The target is an SCP2 sterol-binding domain-containing protein from Actinomycetota. Its site spans helical surfaces, a strand and the adjoining loops, and the binder is a nanobody (VHH).

Target sequence: MTTGTSERRRSPAAAFFDDLAGRGCEPLLKNVSGTIRFDLDDGGRVEHWSVSIDEGDVAVSHSRARADAVIRLAKSTFEGMIGGRVNAMAATLRGELVAEGDLSLMTMFQRVFPGPAGT

Starting nanobody sequence: EVQLVESGGGLVQTGGSLRLSCTASGSISDFYATGWYRQVPGTQYELVAGIYSSGETDYEDSVKGRFTISRDNAKNTLYLQMNSLKPEDTGMYYCAGNMSGKRNTSWGQGTQVTVSS

The predicted pose of the binder on its target:
Amino acid sequence: MTTGTSERRRSPAAAFFDDLAGRGCEPLLKNVSGTIRFDLDDGGRVEHWSVSIDEGDVAVSHSRARADAVIRLAKSTFEGMIGGRVNAMAATLRGELVAEGDLSLMTMFQRVFPGPAGT
Amino acid sequence: EVQLVESGGGLVQTGGSLRLSCTASGSISDFYATGWYRQVPGTQYELVAGIYSSGETDYEDSVKGRFTISRDNAKNTLYLQMNSLKPEDTGMYYCAGNMSGKRNTSWGQGTQVTVSS
């Protein structure tokens, strides 16, 4: 059984979540509360990243517990999104992700991705 | 599955306007995201405009300020208001939608928009 922890170098996805958790409060998520779980598929292995938000205060874990929203996509697609190479709306409409649960929470969270904000 | 049917395309002169409509056979409110793609034959599909169920929108740079996307959930209809049309806007326009909890994307059959000089 793979624990998903032992790789030497952090992936861009792991770096994103670690950075987000280290900020204390994310201003773009002020007045946002809820839990979003990202299920990132990495070649058949699924990484779980649970983001808990309390009026902008972000905590991140690897919990598989129930969340208010769940987003499932390929890890490479997610990494393209945080790198500004993949537009989240376009990826959604191409069927590259599955989004379920609190849809407005998911939309508000996308504000932390680069890309759409620059246009 | 939910069917999407586009209408409102046609021939228009440069500087003109058209409003495209896309009607869903089921509830459009079940879509997390809906939008319009266009294709000039022999090219890739290009996202023109998209709108999330939250109301947040995204536009391709070349259409910003000229096109407006909107949803009317009561009429199960997605709209694209296209103003100040240019010959380069010519193409087949497709309505698309991604339902909450589903991976697959629903596509319409397309409606032709032709902008003459």
């Amino acid at each position: 059984m793979t624990t998903g922890t032992s790789e030497r170098r952090r992936s861009p996805a792991a770096a994103f979540f670690d950075d987000l958790a280290g900020r204390g409060c994310e201003p773009l998520l002020k007045n946002v509360s809820g839990t979003i779980r990202f299920d990132l598929d990495d070649g058949g292995r699924v990484e779980h990243w649970s983001v808990s938000i309390d009026e902008g205060d972000v905590a991140v874990s690897h919990s598989r517990a129930r969340a208010d929203a769940v987003i499932r996509l390929a890890k490479s697609t997610f990494e393209g999104m945080i790198g500004g190479r993949v537009n989240a709306m376009a990826a959604t409409l191409r069927g590259e992700l599955v989004a379920e649960g609190d849809l407005s929470l998911m939309t508000m969270f996308q504000r932390v991705f680069p890309g759409p904000a620059g246009t | 599955e939910v069917q999407l049917v586009e209408s409102g395309g046609g021939l228009v002169q440069t500087g003109g306007s058209l409003r495209l409509s896309c009607t869903a056979s089921g509830s459009i409110s079940d879509f997390y995201a809906t939008g319009w793609y266009r294709q000039v034959p022999g090219t890739q599909y290009e996202l023109v405009a998209g709108i999330y169920s939250s109301g947040e929108t995204d536009y391709e740079d070349s259409v910003k300020g000229r096109f407006t996307i909107s949803r009317d959930n009561a009429k199960n209809t997605l709209y694209l208001q296209m103003n100040s049309l240019k010959p380069e806007d010519t193409g087949m326009y497709y309505c698309a939608g991604n339902m909450s909890g589903k991976r697959n994307t629903s596509w319409g059959q397309g409606t032709q928009v032709t902008v003459s000089s």

Residues are numbered sequentially along each chain, without an antibody numbering scheme, and every replacement is in the binder. Structures and binding effects alike are computed rather than measured, and may be mistaken.

At the start, CDR1 and the framework meet target M89, A90, T92 and L93, CDR2 reaches from N87 to T107, Q110 and R111, and CDR3 runs beside V98 and A99. Each step is compared with the working design, the best one so far.

## Step 1: G50→R and Y52→W

With G50→R and Y52→W in CDR2, computed binding goes down sharply. Binder G50 only grazes target M89, while Y52 lies against M89, T107 and Q110 and hydrogen-bonds to Q110 and the M89 backbone. The variant cannot be placed reliably on the target. Added bulk may crowd this patch, but neither replacement can be blamed individually.

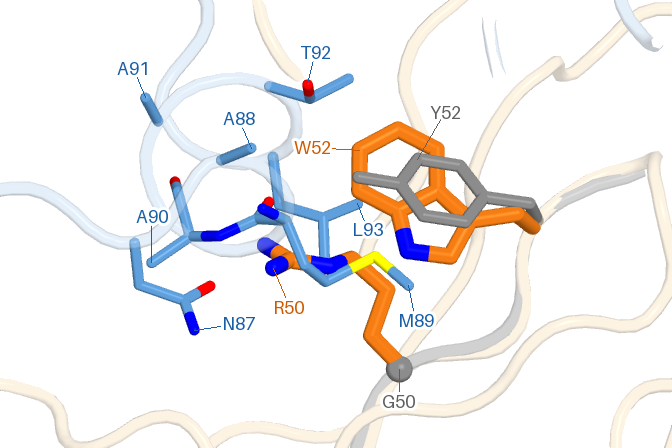
Binder G50→R and Y52→W are laid onto the earlier pose near target M89, A90 and L93, with old side chains gray, new ones orange and target residues blue. These views use one predicted model apiece and draw its polar contacts as dashes; the text goes by what most predictions agree on, which may be fewer bonds.

## Step 2: E56→F and G101→R

The pair E56→F in CDR2 and G101→R in CDR3 scores above the working design, and both are carried forward. Position 56 gives up a salt bridge with target R111, keeps T107 and adds M89, a suitably nonpolar partner for an aromatic ring.

Binder R101 only brushes target V98 and A99, and the backbone-to-backbone hydrogen bond with A99 passes from binder position 101 to S100. Binder Y32 gains a hydrogen bond to target T107 and leaves A99. The gain could come from the new packing, the shifted pairing or both.

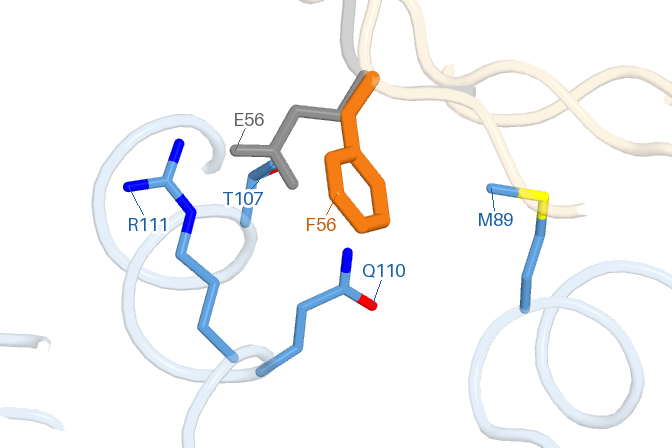
Binder E56→F is shown with target M89, T107, Q110 and R111.

## Step 3: N98→T

N98→T in CDR3 scores below the working design. Threonine keeps asparagine's hydrogen bond to the target T92 backbone but no longer packs against that residue. The backbone pairing with target A99 returns to binder position 101, and binder Y32 loses its bond to T107. The shorter, branched side chain may seat the loop less well.

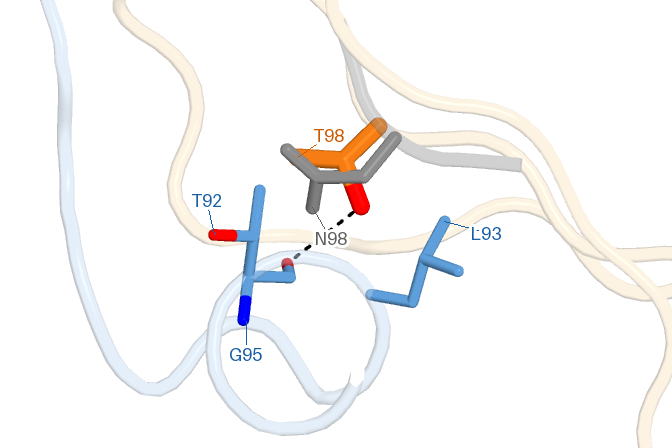
Binder N98→T appears beside target T92, L93 and G95.

## Step 4: Y32→F and S100→Y

Computed binding goes down when Y32→F in CDR1 accompanies S100→Y in CDR3. Lacking the hydroxyl, binder F32 cannot hydrogen-bond to target T107, and it exchanges contact with M106 for A99. Binder Y100 rests on target L103 but loses serine's bonds to A99, whose backbone pairs with binder R101 instead. Either replacement could account for the decline.

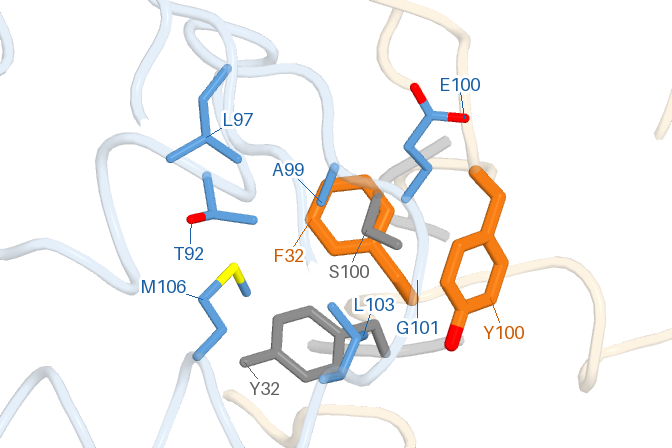
Binder Y32→F and S100→Y are shown with target T92, A99, L103 and M106.

## Step 5: S100→A

With S100→A in CDR3, computed binding goes up, and alanine joins the working design. Serine's additional hydrogen bond to target A99 disappears, while the bond between the two backbones remains. The hydroxyl thus seems dispensable. A small methyl group may preserve the pairing at a lower cost of shedding water.

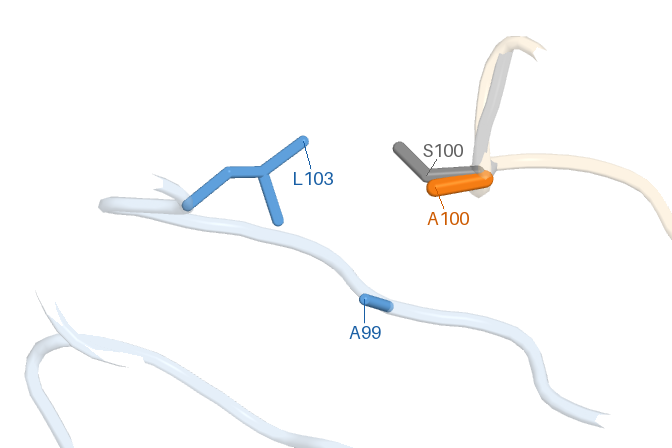
Binder S100→A is drawn with target A99 and L103.

## Step 6: K102→G

The CDR3 replacement K102→G scores below the working design. Lysine has only marginal contact with target V98, as glycine does with L97 and V98. Elsewhere, binder N98 loses its hydrogen bond to the target T92 backbone. Glycine's flexibility may loosen a loop whose other residues make the contacts.

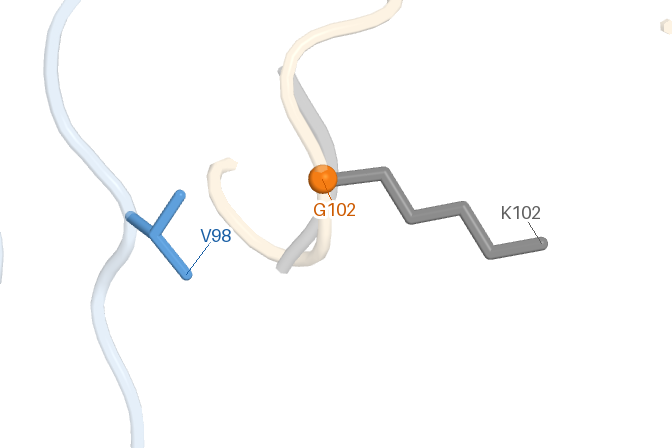
Binder K102→G appears next to target V98.

## Step 7: T105→N

Computed binding goes down with T105→N in CDR3. Both residues hydrogen-bond to the backbone of target L93, but only threonine packs against it, and binder N98 also loses contact with this leucine. Threonine's methyl group probably suits the nonpolar surface better than an amide does.

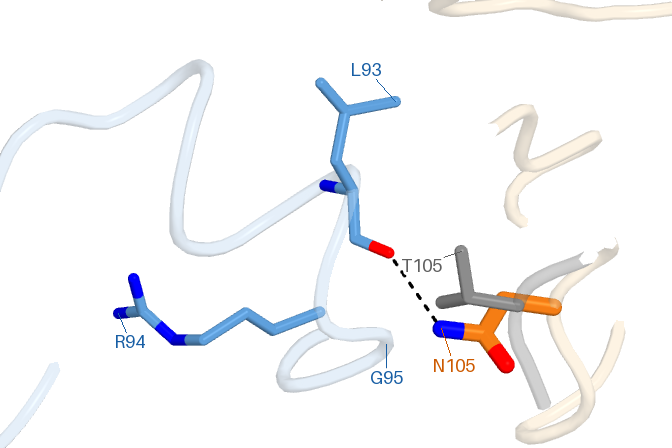
Binder T105→N is shown with target L93, R94 and G95.

## Step 8: R101→F

R101→F in CDR3 scores below the working design. Arginine skims the target from V98 to G101, and the ring merely skims V98 and A99. Binder A100 gains contact with target L103, while binder N98 loses its bond to T92. With no snug place for the ring, this position may be better served by a flexible, water-friendly side chain.

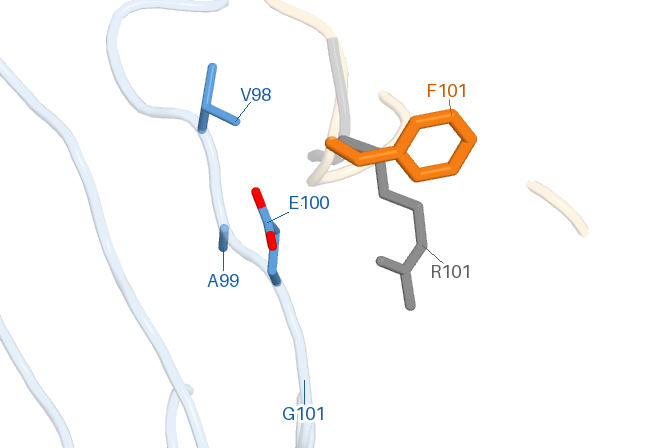
Binder R101→F is drawn beside target V98, A99, E100 and G101.

## Step 9: S54→T

S54→T in CDR2 scores above the working design and is kept. Serine hardly reaches target T107, whereas threonine hydrogen-bonds to it and packs against both S104 and T107. Nearby, binder F56 trades contact with target R111 for M89. The added methyl group plausibly fills a small gap against the helix and orients the hydroxyl.

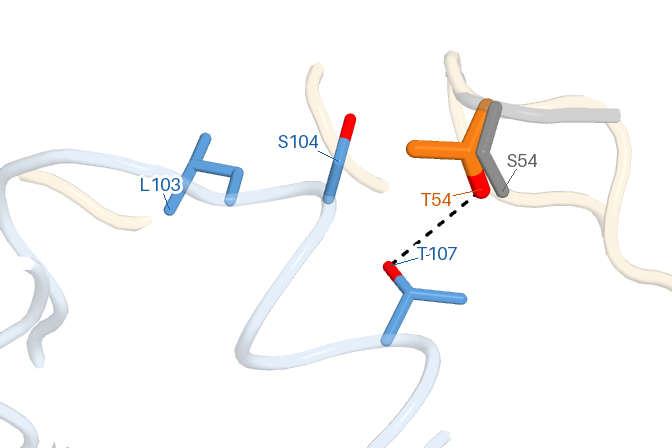
Binder S54→T appears with target L103, S104 and T107.

## Step 10: Y32→V and K102→G

Combining Y32→V in CDR1 with K102→G in CDR3 sends computed binding down. Tyrosine lies against target T92, L103 and M106 and bonds to T107, but the much shorter valine retains only L103. Position 102 stays peripheral. Binder Y52 picks up target T92 and M106, yet binder Y37 and N98 lose hydrogen bonds to the target backbone. Because K102→G is unfavorable alone, valine's share of the loss is uncertain.

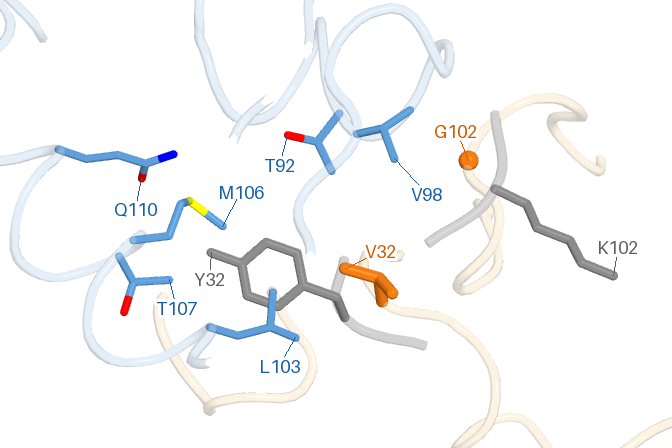
Binder Y32→V and K102→G are shown with target T92, V98, L103, M106 and T107.

## Step 11: K102→G alongside T54

K102→G, now made alone in the working design that carries T54, again scores below it. Little changes at position 102 itself, but neighboring binder R103 loses its packing against target G95 and V98 and its hydrogen bond to the E96 backbone. These losses differ from those in step 6, though both fit a less firmly held CDR3.

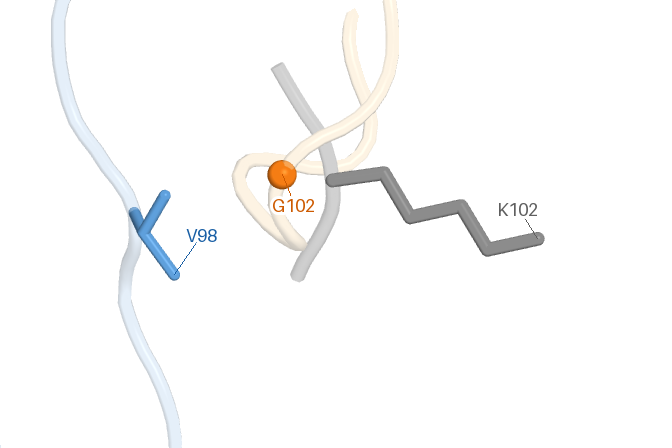
Binder K102→G is drawn with target V98.

## Step 12: D58→S

After D58→S in CDR2, computed binding is about level, and the working design keeps aspartate. Both side chains hydrogen-bond to target N87 and lie against M89. This suggests that a small polar group suffices, with or without a negative charge.

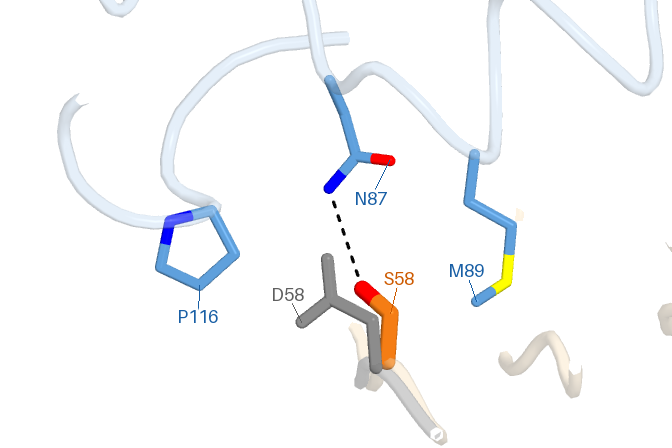
Binder D58→S appears beside target N87, M89 and P116.

## Step 13: A100→P

A100→P in CDR3 scores far below the working design. Proline contacts target L103, but it has no backbone NH to donate, and the pairing with A99 shifts to binder R101. Binder Y32 loses target M106 and its bond to T107, and binder Y52 also leaves T107. The missing donor and rigid ring probably displace the loop, with effects reaching the other CDRs.

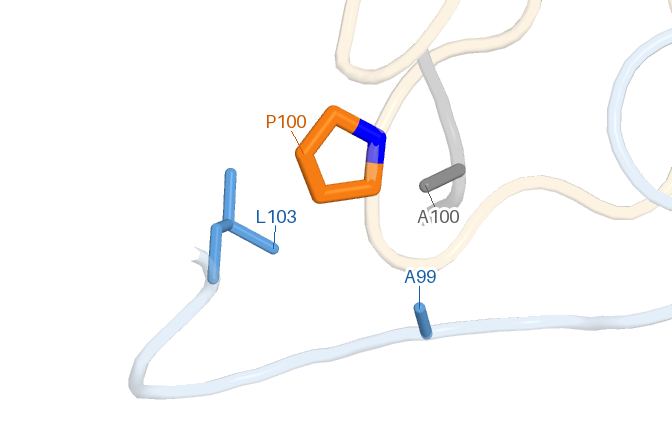
Binder A100→P is shown with target A99 and L103.

## Step 14: D58→S and N104→D

Together, D58→S in CDR2 and N104→D in CDR3 leave computed binding essentially unchanged, and neither is adopted. Serine again preserves the contacts with target N87 and M89. Binder position 104 has no lasting contact as either residue, which may explain why a new charge there is tolerated.

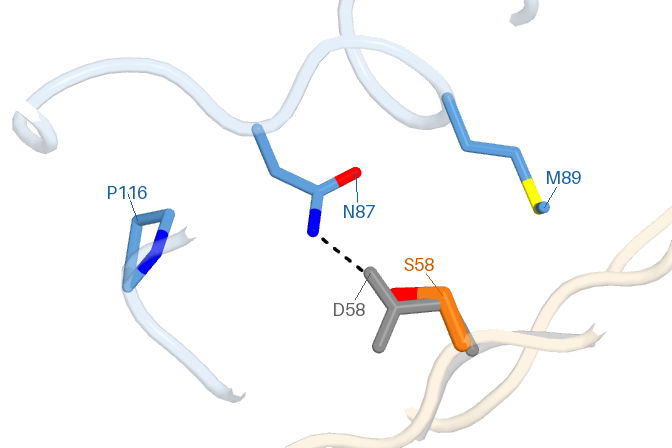
Binder D58→S is drawn near target N87, M89 and P116.

## Step 15: G35→K

With G35→K in CDR1, computed binding goes down steeply. Glycine sits just within reach of target L93, and the lysine variant yields no dependable bound structure. A long, charged side chain probably finds no room beside this leucine, which binder Y37 and T105 already flank.

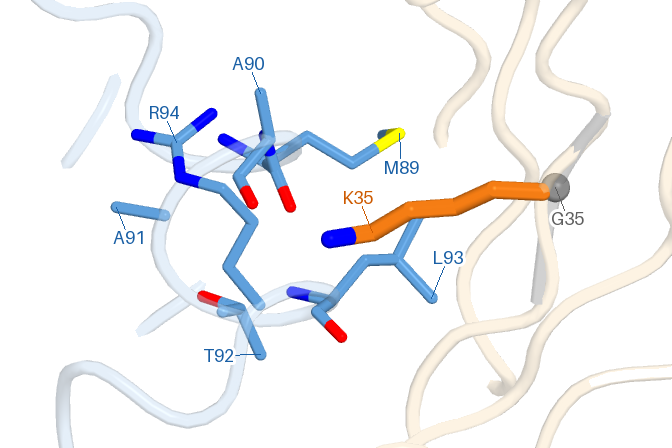
Binder G35→K is laid onto the earlier pose near target A90, T92, L93 and R94.

## Step 16: R101→L

The CDR3 replacement R101→L scores far below the working design. Arginine's light touch on target V98 and A99 gives way to leucine packing against E100. A nonpolar group is a poor partner for glutamate's charge, and step 8 also hints that hydrophobic residues are ill suited here. The contacts alone do not explain so large a drop.

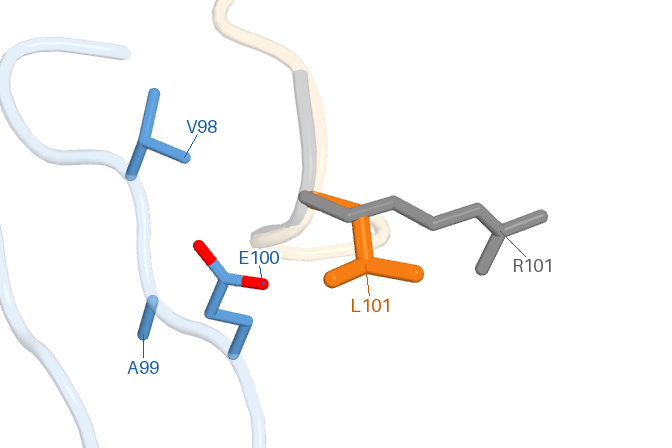
Binder R101→L appears with target V98, A99 and E100.

## Step 17: M99→K

M99→K in CDR3 scores about level with the working design and is not retained. Neither side chain makes persistent contact with the target, so the added charge probably faces solvent.

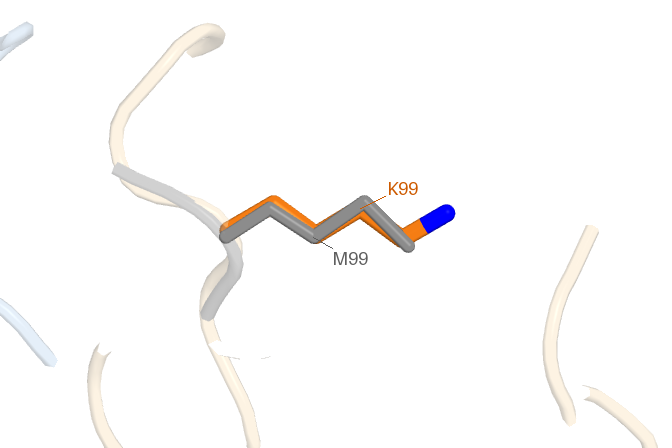
Binder M99→K is shown with no target residue close enough to draw.

## The resulting design

The best design is the one reached in step 9. It carries E56→F, G101→R, S100→A and S54→T, and its computed binding is far above that of the start.

Final nanobody sequence: EVQLVESGGGLVQTGGSLRLSCTASGSISDFYATGWYRQVPGTQYELVAGIYSTGFTDYEDSVKGRFTISRDNAKNTLYLQMNSLKPEDTGMYYCAGNMARKRNTSWGQGTQVTVSS

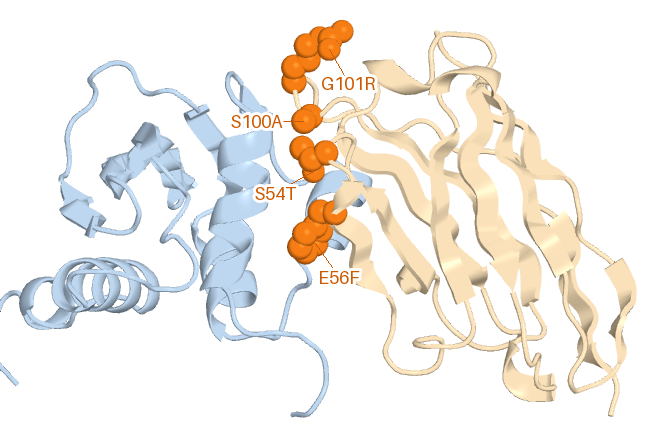
The final complex shows the target in pale blue and the binder in pale orange, with side chains that differ from the start as orange spheres.

The predictions favor a binder that covers target M89, T92 and L93 and hydrogen-bonds to the helix bearing T107 and Q110. Binder Y32 and Y52 do both, each with a ring and a hydroxyl. Threonine suits binder positions 54 and 105, where it combines packing with a hydrogen bond. Binder F56 adds nonpolar cover, although its benefit is seen only together with R101, and position 58 accepts aspartate or serine. Binder A33, Y37 and L47 surround target L93 but are not varied.

In CDR3, the predictions favor a small residue at position 100, alanine above the others tried, pairing its backbone with target A99. Binder N98 and R103 supply contacts on either side, and R101 and K102 are worth keeping despite their faint contact. Binder positions 99 and 104 appear tolerant. The replacements to avoid are proline at 100, hydrophobic residues at 101, glycine at 102, lysine at 35 and the combined enlargement of positions 50 and 52.